# Nanobody variants against a Selenomonas methyltransferase

The target was methylated-DNA--protein-cysteine methyltransferase from Selenomonas.

Target sequence: MIAYAFYESPFGLLKIGVANGKVILIGMVPKADTVSQPTPLSAEVYRQLQEYFAGQRTVFTIPYAFQGTSFQQAVWAQIAKIPYGRTVTYKDIAQAIGKPRAFQATGRAVGANPLTILIPCHRVVGSNGEMTGYAYGLEMKKTLLDLESTSSITCHNTLSHR

Starting nanobody, numbered sequentially along the chain: QVQLVESGGGLVQAGGSLRLSCAASGFTENASLYAWFRRAPGKEREFVAAIFTRRGVAFYTDSVKGRFTISRDHAKNTVSLQMNSLRPEDTAVYYCATRGPPDGYRYWGQGTRVTVSA

Modelled complex:
Amino acid sequence: MIAYAFYESPFGLLKIGVANGKVILIGMVPKADTVSQPTPLSAEVYRQLQEYFAGQRTVFTIPYAFQGTSFQQAVWAQIAKIPYGRTVTYKDIAQAIGKPRAFQATGRAVGANPLTILIPCHRVVGSNGEMTGYAYGLEMKKTLLDLESTSSITCHNTLSHR
Amino acid sequence: QVQLVESGGGLVQAGGSLRLSCAASGFTENASLYAWFRRAPGKEREFVAAIFTRRGVAFYTDSVKGRFTISRDHAKNTVSLQMNSLRPEDTAVYYCATRGPPDGYRYWGQGTRVTVSA
Repeated sequence: MIAYAFYESPFGLLKIGVANGKVILIGMVPKADTVSQPTPLSAEVYRQLQEYFAGQRTVFTIPYAFQGTSFQQAVWAQIAKIPYGRTVTYKDIAQAIGKPRAFQATGRAVGANPLTILIPCHRVVGSNGEMTGYAYGLEMKKTLLDLESTSSITCHNTLSHR
Repeated sequence: QVQLVESGGGLVQAGGSLRLSCAASGFTENASLYAWFRRAPGKEREFVAAIFTRRGVAFYTDSVKGRFTISRDHAKNTVSLQMNSLRPEDTAVYYCATRGPPDGYRYWGQGTRVTVSA
């Protein structure tokens, strides 16, 4: 039922899962843990991710489906709305789903994101200093946020006019 | 104002090496991402390699992995592309580029020509 494919990335080996014409998994794994079965959809996901890593893509056009509890899906749906180059806090997500006191559960759901980068949990930040259950580490998160930020160059260009 | 100037292109035999350099100027702070693109005769410009300036993480299009190395010299504010084991299909004009607001690659050099003979 599920076809898995594996691709190299700047952050290690990507595992992409496809079922019923939709992407259900994008994650980082230390090694291929099953036989690779590339599909046109998994190849397209990889192509768009390569464009994203190269700084050439800010929006994905990939059909996906969530597999999780109703609470997890509510959290992931809010994360999906965070625009490229923007961040929100875990508190913002908890408030948006109507559960403003569910900080720990919200954090766990953010960390359980099944579709890394496509559902941009790297754009969810906090002030508590805790590294989440995000298996991919703070280095990757910081690098993705750096990729999406362009504000430092703007200062030079706008000053030449002023 | 942001300027990017490439150098180091030339004629080389297949199997040889070249090192391209890109001098960047006009920044208040360093750009977050520098990249090399190339345009072969009659083809569209394609991505070659990029380097994230914060951590020095680099990545490459599949056809150049293991042969090309992108690097950055922060002190000289330059980005280099070491090209080894060159093949005739690497023949192209190579461009240095960086991202700018609102998004995408806004700043491009004039290009440096690389010709790899059989």

All structures and binding effects here were computed rather than measured, and reflect how a structure prediction model judged each interface.

## 1. F52Y, R99K and P101S

Together, F52Y in CDR2 and R99K and P101S in CDR3 raised predicted affinity sharply, and this candidate became the working design. Y52 still lay against target T143 and L147, and added a hydrogen bond to the target F53 backbone, presumably through its hydroxyl. K99 kept arginine's hydrogen bonds to target Y84 and the L147 backbone but lost the one to G55. Position 101 remained marginal. The new tyrosine bond may explain the gain, although no change was isolated.

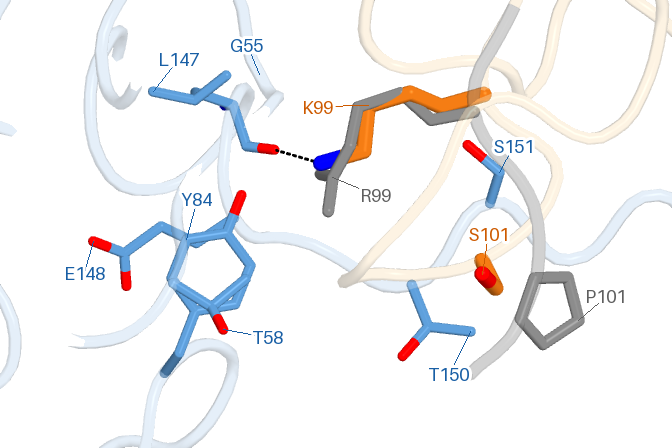
R99K and P101S near target G55, Y84, L147 and S151, with old side chains gray, new ones orange and target residues blue. Here and below, any dashes link polar atoms that lie close in one sampled model; a bond that most other predictions lack is treated as absent in the text.

## 2. A31I and G100Q

With A31I in CDR1 and G100Q in CDR3, computed binding went down steeply. Both small residues had grazed target S151, and neither larger replacement found a steady partner. The nanobody shifted, and its F27 and Y107 came away from target I153. The added bulk may have disturbed the loops, and neither change was kept.

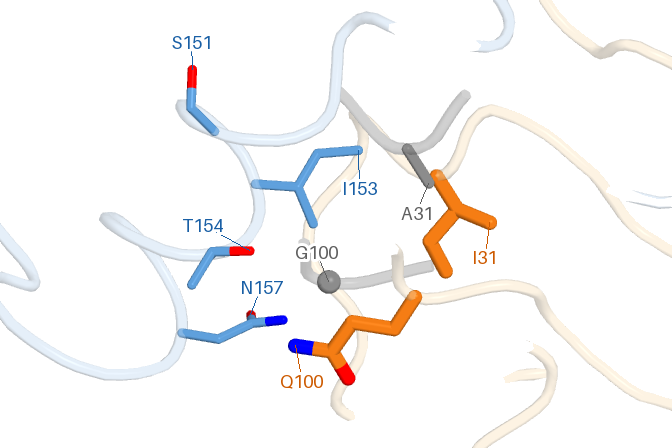
G100Q and A31I beside target S151, I153, T154 and N157.

## 3. S32F, R54Q and Y107N

The combination of S32F (CDR1), R54Q (CDR2) and Y107N (CDR3) was predicted to be harmless but no improvement, and was not adopted. In a different pose, F32 covered target T143, D146 and L147, a helical surface that serine had hardly reached. Q54 gave up the salt bridge to target D146, and N107 lost the contact with target I153. The new aromatic packing may have offset these losses.

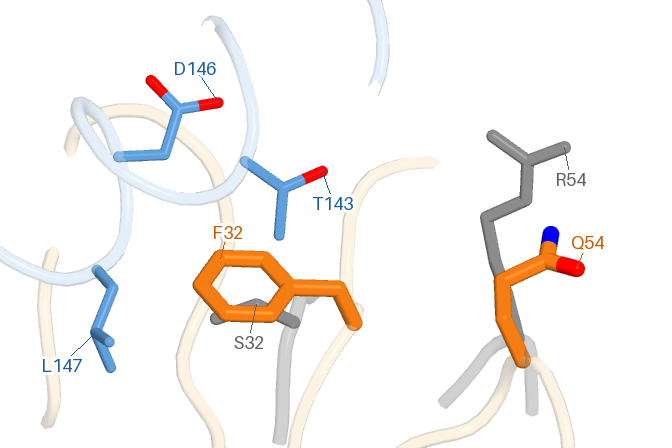
S32F and R54Q near target T143, D146 and L147, with the old binder laid onto the new pose.

## 4. L33W and R55Y

The candidate carrying L33W in CDR1 and R55Y in CDR2 was far less likely to bind, by the model. L33 had lightly touched target A54, G55 and L147, while R55 had rested against target K142 and paired with D146. The variant could not be placed reliably, so crowding by tryptophan and loss of the positive charge remained only possible explanations.

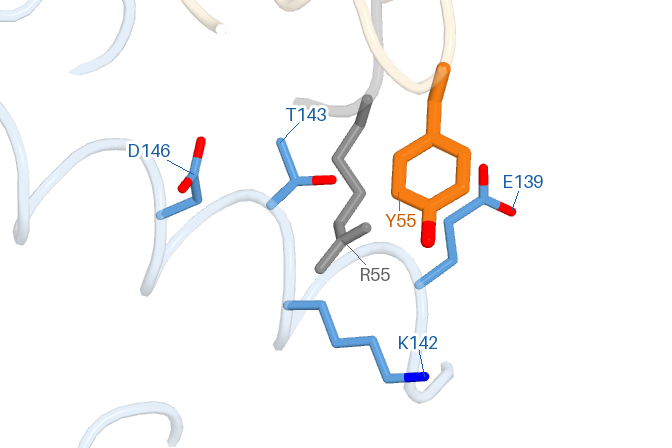
R55Y with target E139, K142, T143 and D146.

## 5. L33T

On its own, L33T was predicted to destabilize the complex. Threonine retained a faint contact with target L147 but no longer reached A54 or G55. Leucine's longer, nonpolar side chain probably filled this space better, even though its contacts were light.

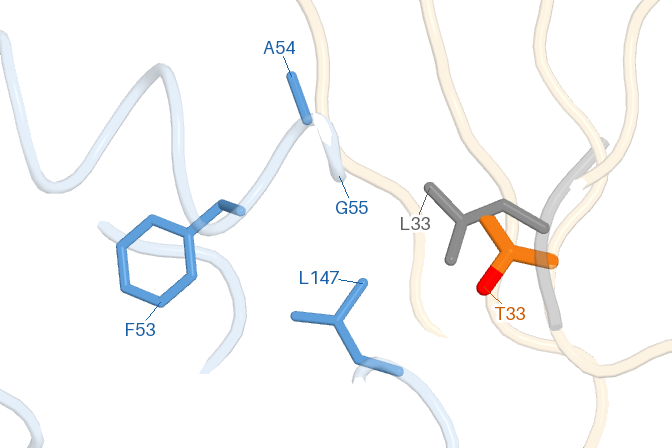
L33T among target F53, A54, G55 and L147.

## 6. R54H, R55P and Y107G

When R54H and R55P in CDR2 were combined with Y107G in CDR3, predicted affinity fell greatly. Both arginines had formed salt bridges with target D146. H54 instead made a backbone hydrogen bond to target T143, and P55 sat against target E139 and T143. The pose shifted, and binder positions 27 and 107 lost target I153. Removing both positive charges beside an acidic patch was a plausible cause, though not an isolated one.

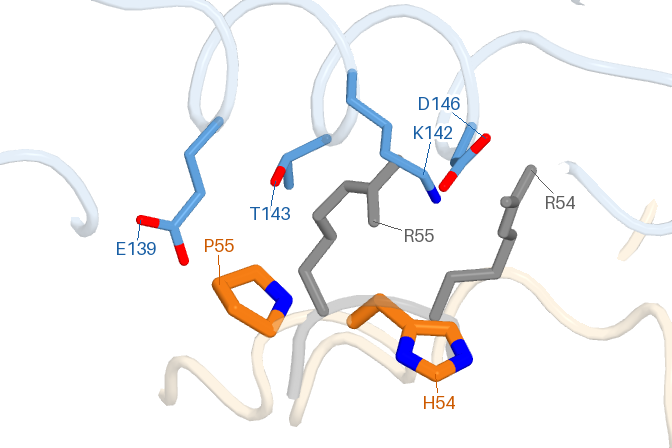
R55P and R54H near target E139, K142, T143 and D146.

## 7. N30S, S101P and P102G

N30S in CDR1, together with S101P and P102G in CDR3, was predicted to be harmful. P102 had packed against target Y84 and T150, with its backbone hydrogen-bonded to Y84, and glycine held none of these contacts. Positions 30 and 101 had been peripheral, so the exchange of a rigid proline for flexible glycine at 102 seemed the likeliest cause.

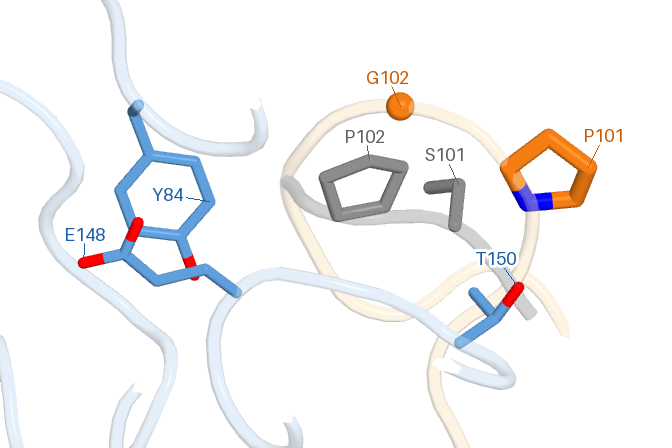
S101P and P102G beside target Y84, E148 and T150.

## 8. K99Y

The single CDR3 change K99Y was predicted to destabilize the complex severely. Lysine had donated hydrogen bonds to target Y84 and the L147 backbone, whereas the tyrosine variant had no dependable binding pose. A bulky, neutral ring probably could not stand in for a flexible chain ending in a charged amine.

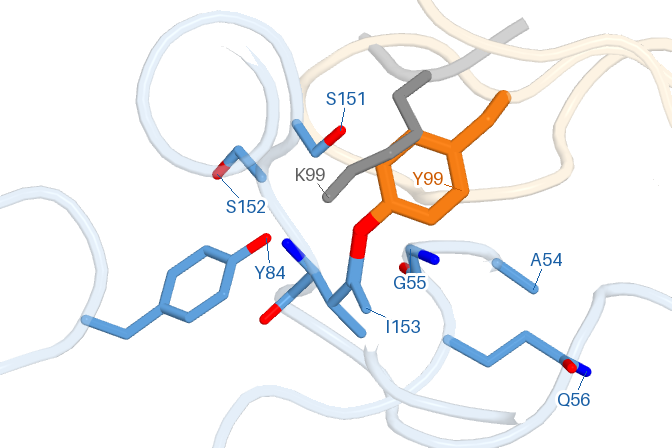
K99Y near target A54, G55, Q56 and Y84.

## 9. N30T, S32R and D103S

N30T and S32R in CDR1, with D103S in CDR3, left computed binding about level, and the working design stood. R32 formed a salt bridge with target D146 and a hydrogen bond to S149, both of which serine had only brushed. T30 and S103 lost faint contacts with target S152 and T58, respectively. The contacts did not explain why the added bonds brought no net benefit.

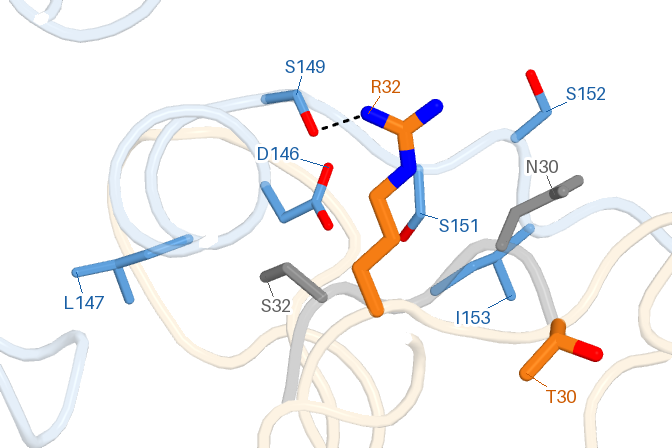
S32R and N30T with target D146, L147, S149 and S152.

## 10. G100D

After G100D in CDR3, predicted affinity rose, and the change entered the working design. Glycine had skimmed target S151 and I153, and aspartate merely skimmed T150, so direct contacts did not account for the gain. The pose shifted, releasing binder F27 and Y107 from target I153. That packing thus appeared dispensable, and its loss alone was unlikely to explain candidate 2.

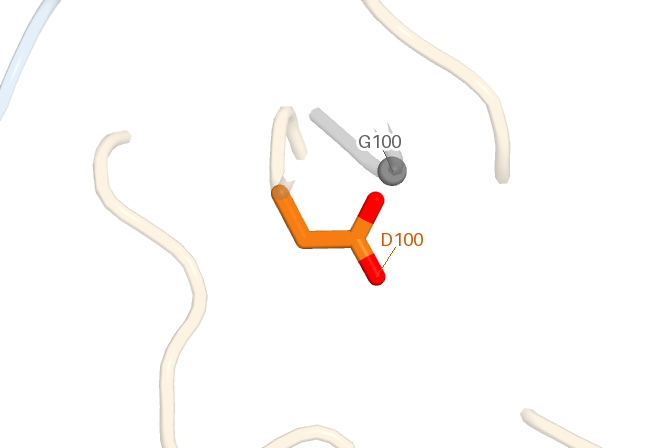
G100D with the old binder laid onto the new pose and no target residue near enough to draw.

## 11. S101R and Y105N

Two CDR3 changes, S101R and Y105N, made the nanobody much less likely to bind, by the model. Y105 had hydrogen-bonded to the target A54 backbone and rested on G55, but the shorter asparagine made no lasting contact. In a shifted pose, R101 gained a salt bridge to target D146 and a backbone bond to S151, while binder L33 and Y52 left target L147. The new polar contacts apparently could not repay these losses.

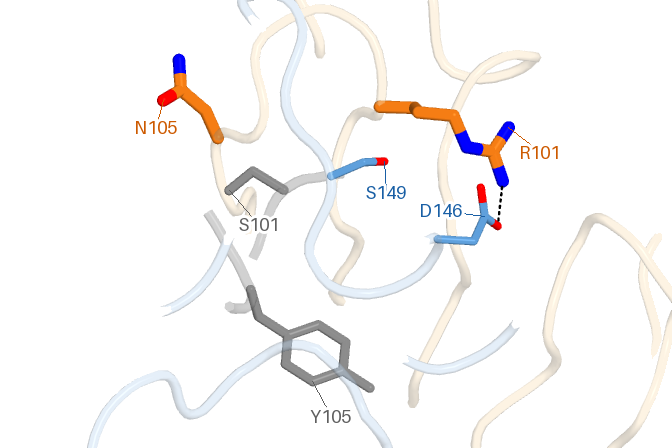
S101R and Y105N near target D146 and S149, with the old binder laid onto the new pose.

## 12. R55E

Reversing a CDR2 charge with R55E was predicted to be harmful. In the working design, R55 formed salt bridges with target E139 and D146, despite lying near the positive K142. Glutamate lost both bridges and placed its negative charge close to target E139. This helix face therefore seemed to prefer a positive partner.

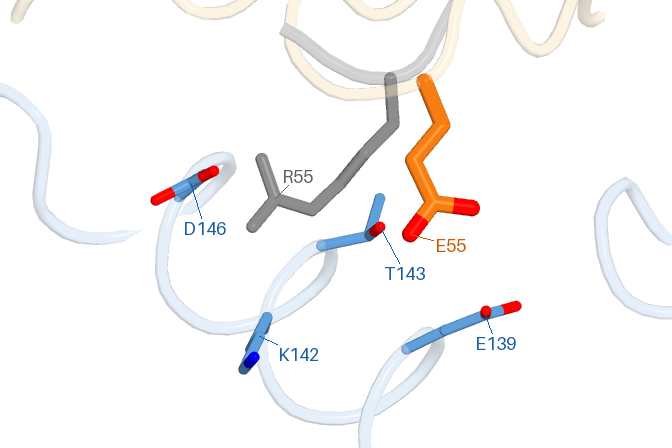
R55E beside target E139, K142, T143 and D146.

## 13. P102D

With P102D alone in CDR3, predicted affinity fell steeply. Proline had fitted against target Y84 and S149, whereas aspartate made only glancing contacts with target T58, Y84 and T150. The nanobody moved, its F27 regaining target I153 and its L33 losing target L147. Proline's nonpolar ring probably suited the tyrosine surface and may also have held the loop in shape.

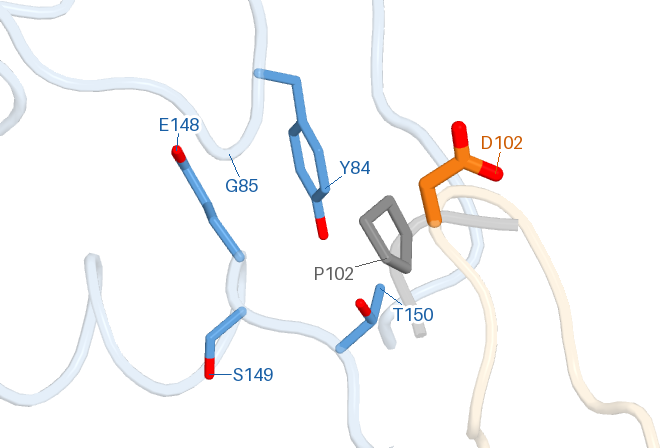
P102D near target Y84, G85, S149 and T150.

## 14. N30S, R55T and P102G

N30S, R55T and P102G, one in each CDR, were predicted to destabilize the complex strongly. T55 stayed against target K142 and T143 and hydrogen-bonded to the latter, but could not form arginine's salt bridges. G102 lost the packing on target Y84 and S149, while S30 shed only faint contacts. The result agreed with the single changes at 55 and 102, without separating their shares.

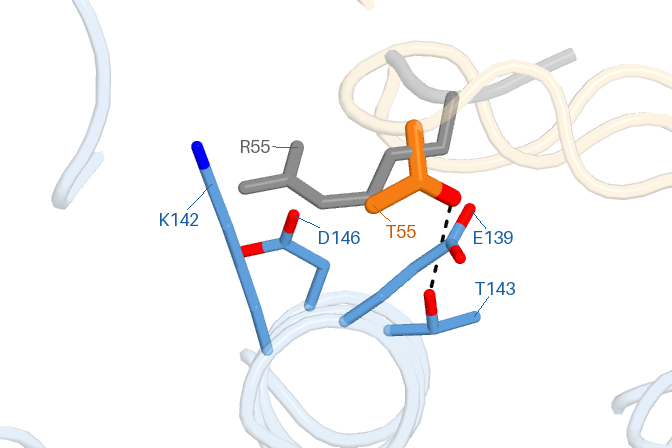
R55T with target E139, K142, T143 and D146.

## 15. S32M, F59N and K99Y

For S32M (CDR1), F59N (CDR2) and K99Y (CDR3) together, computed binding went down sharply. S32 had made little contact, F59 had covered target P10, Q50, F53 and A54, and K99 had engaged target G55, Y84 and L147. No trustworthy pose emerged for the variant. K99Y alone had done the same to an earlier working design, so little could be inferred about the other two changes.

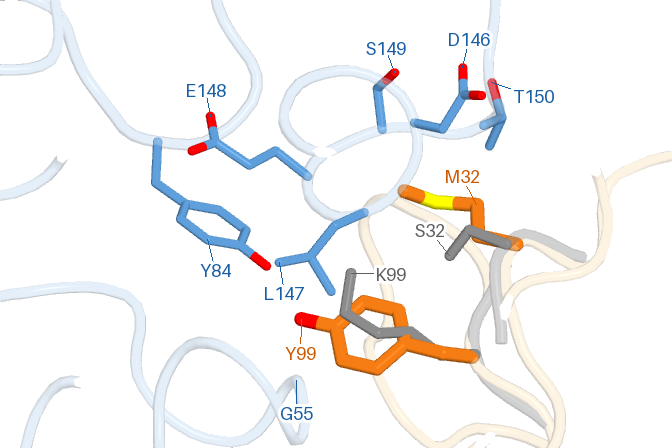
K99Y and S32M near target G55, Y84, D146 and L147, with the variant laid onto the earlier design's pose.

## 16. A58T and F59S

The adjacent CDR2 changes A58T and F59S were predicted to stabilize the complex, and both joined the working design. Position 58 only grazed target P10 before and after. S59 traded phenylalanine's broad packing for light contacts with target P10, F53 and A54, while binder V57 newly reached target F11. A smaller residue may have let the loop settle, but the contacts did not clearly explain the gain, and neither change was tested alone.

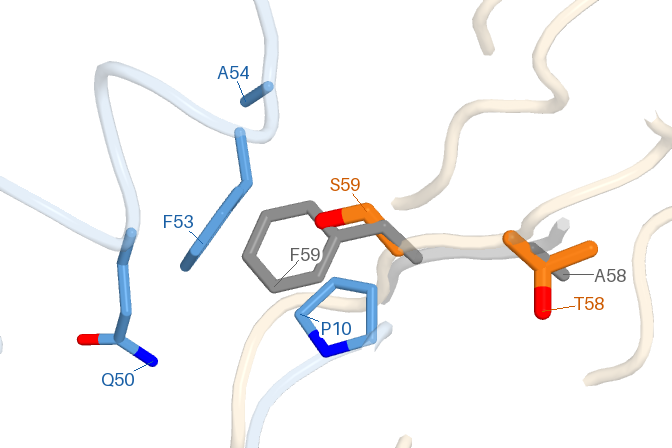
F59S and A58T beside target P10, Q50, F53 and A54.

## 17. S32G, R55T and P102G

Combining S32G in CDR1 with R55T and P102G was predicted to be very harmful. T55 again exchanged the salt bridges to target E139 and D146 for a hydrogen bond to T143. G102 gave up close packing on target Y84 and S149, binder L33 lost target L147, and position 32 stayed marginal. The resemblance to candidate 14 pointed to the two shared changes.

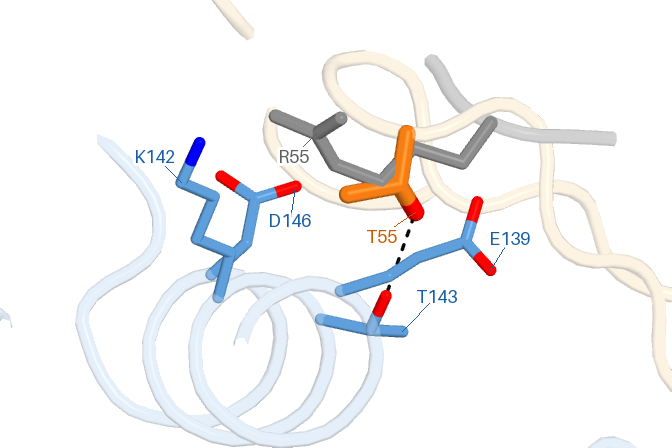
R55T near target E139, K142, T143 and D146.

## The best design and what the target favors

Candidate 16 was the best overall, carrying F52Y, A58T, F59S, R99K, G100D and P101S. Its interface was modelled with confidence, and its predicted binding was far better than that of the starting nanobody.

Final sequence: QVQLVESGGGLVQAGGSLRLSCAASGFTENASLYAWFRRAPGKEREFVAAIYTRRGVTSYTDSVKGRFTISRDHAKNTVSLQMNSLRPEDTAVYYCATKDSPDGYRYWGQGTRVTVSA

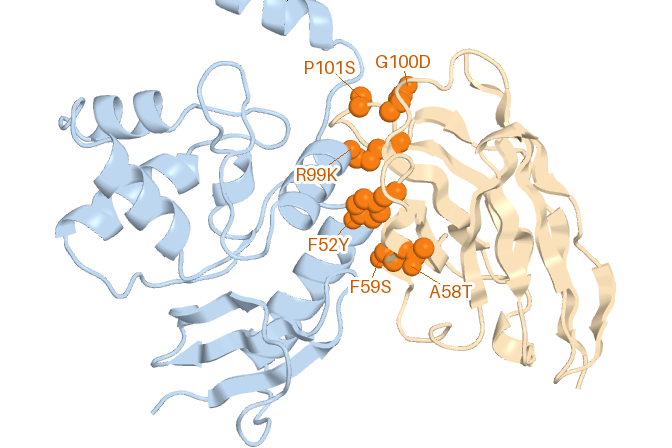
The whole final complex, with the target pale blue, the binder pale orange and side chains that differ from the start as orange spheres.

In CDR3, the predictions favored lysine at binder position 99, bonding to target Y84 and the L147 backbone, and proline at 102, lying against target Y84 and S149. They also favored arginine at 55, facing target E139 and D146, and leucine at 33, beside target L147. Single changes supported each of these, as well as aspartate over glycine at 100, whose benefit remained unexplained.

Binder Y52 and Y105, bonded to the target backbone at F53 and A54, drew support only from combined changes, as did the small polar pair T58 and S59. Binder R54 paired with target D146, and binder V57 packed against target P10, F11 and T143. Framework residues F37, F47, D62 and K65 met target Q56, A54, Q50 and Y46, respectively, but were never varied.

The predictions argued against tyrosine at 99, aspartate and probably glycine at 102, loss of the positive charge at 55, and a short polar residue at 33. They favored preserving the contacts around target Y84, L147 and the acidic helix face over adding salt bridges elsewhere or holding on to target I153.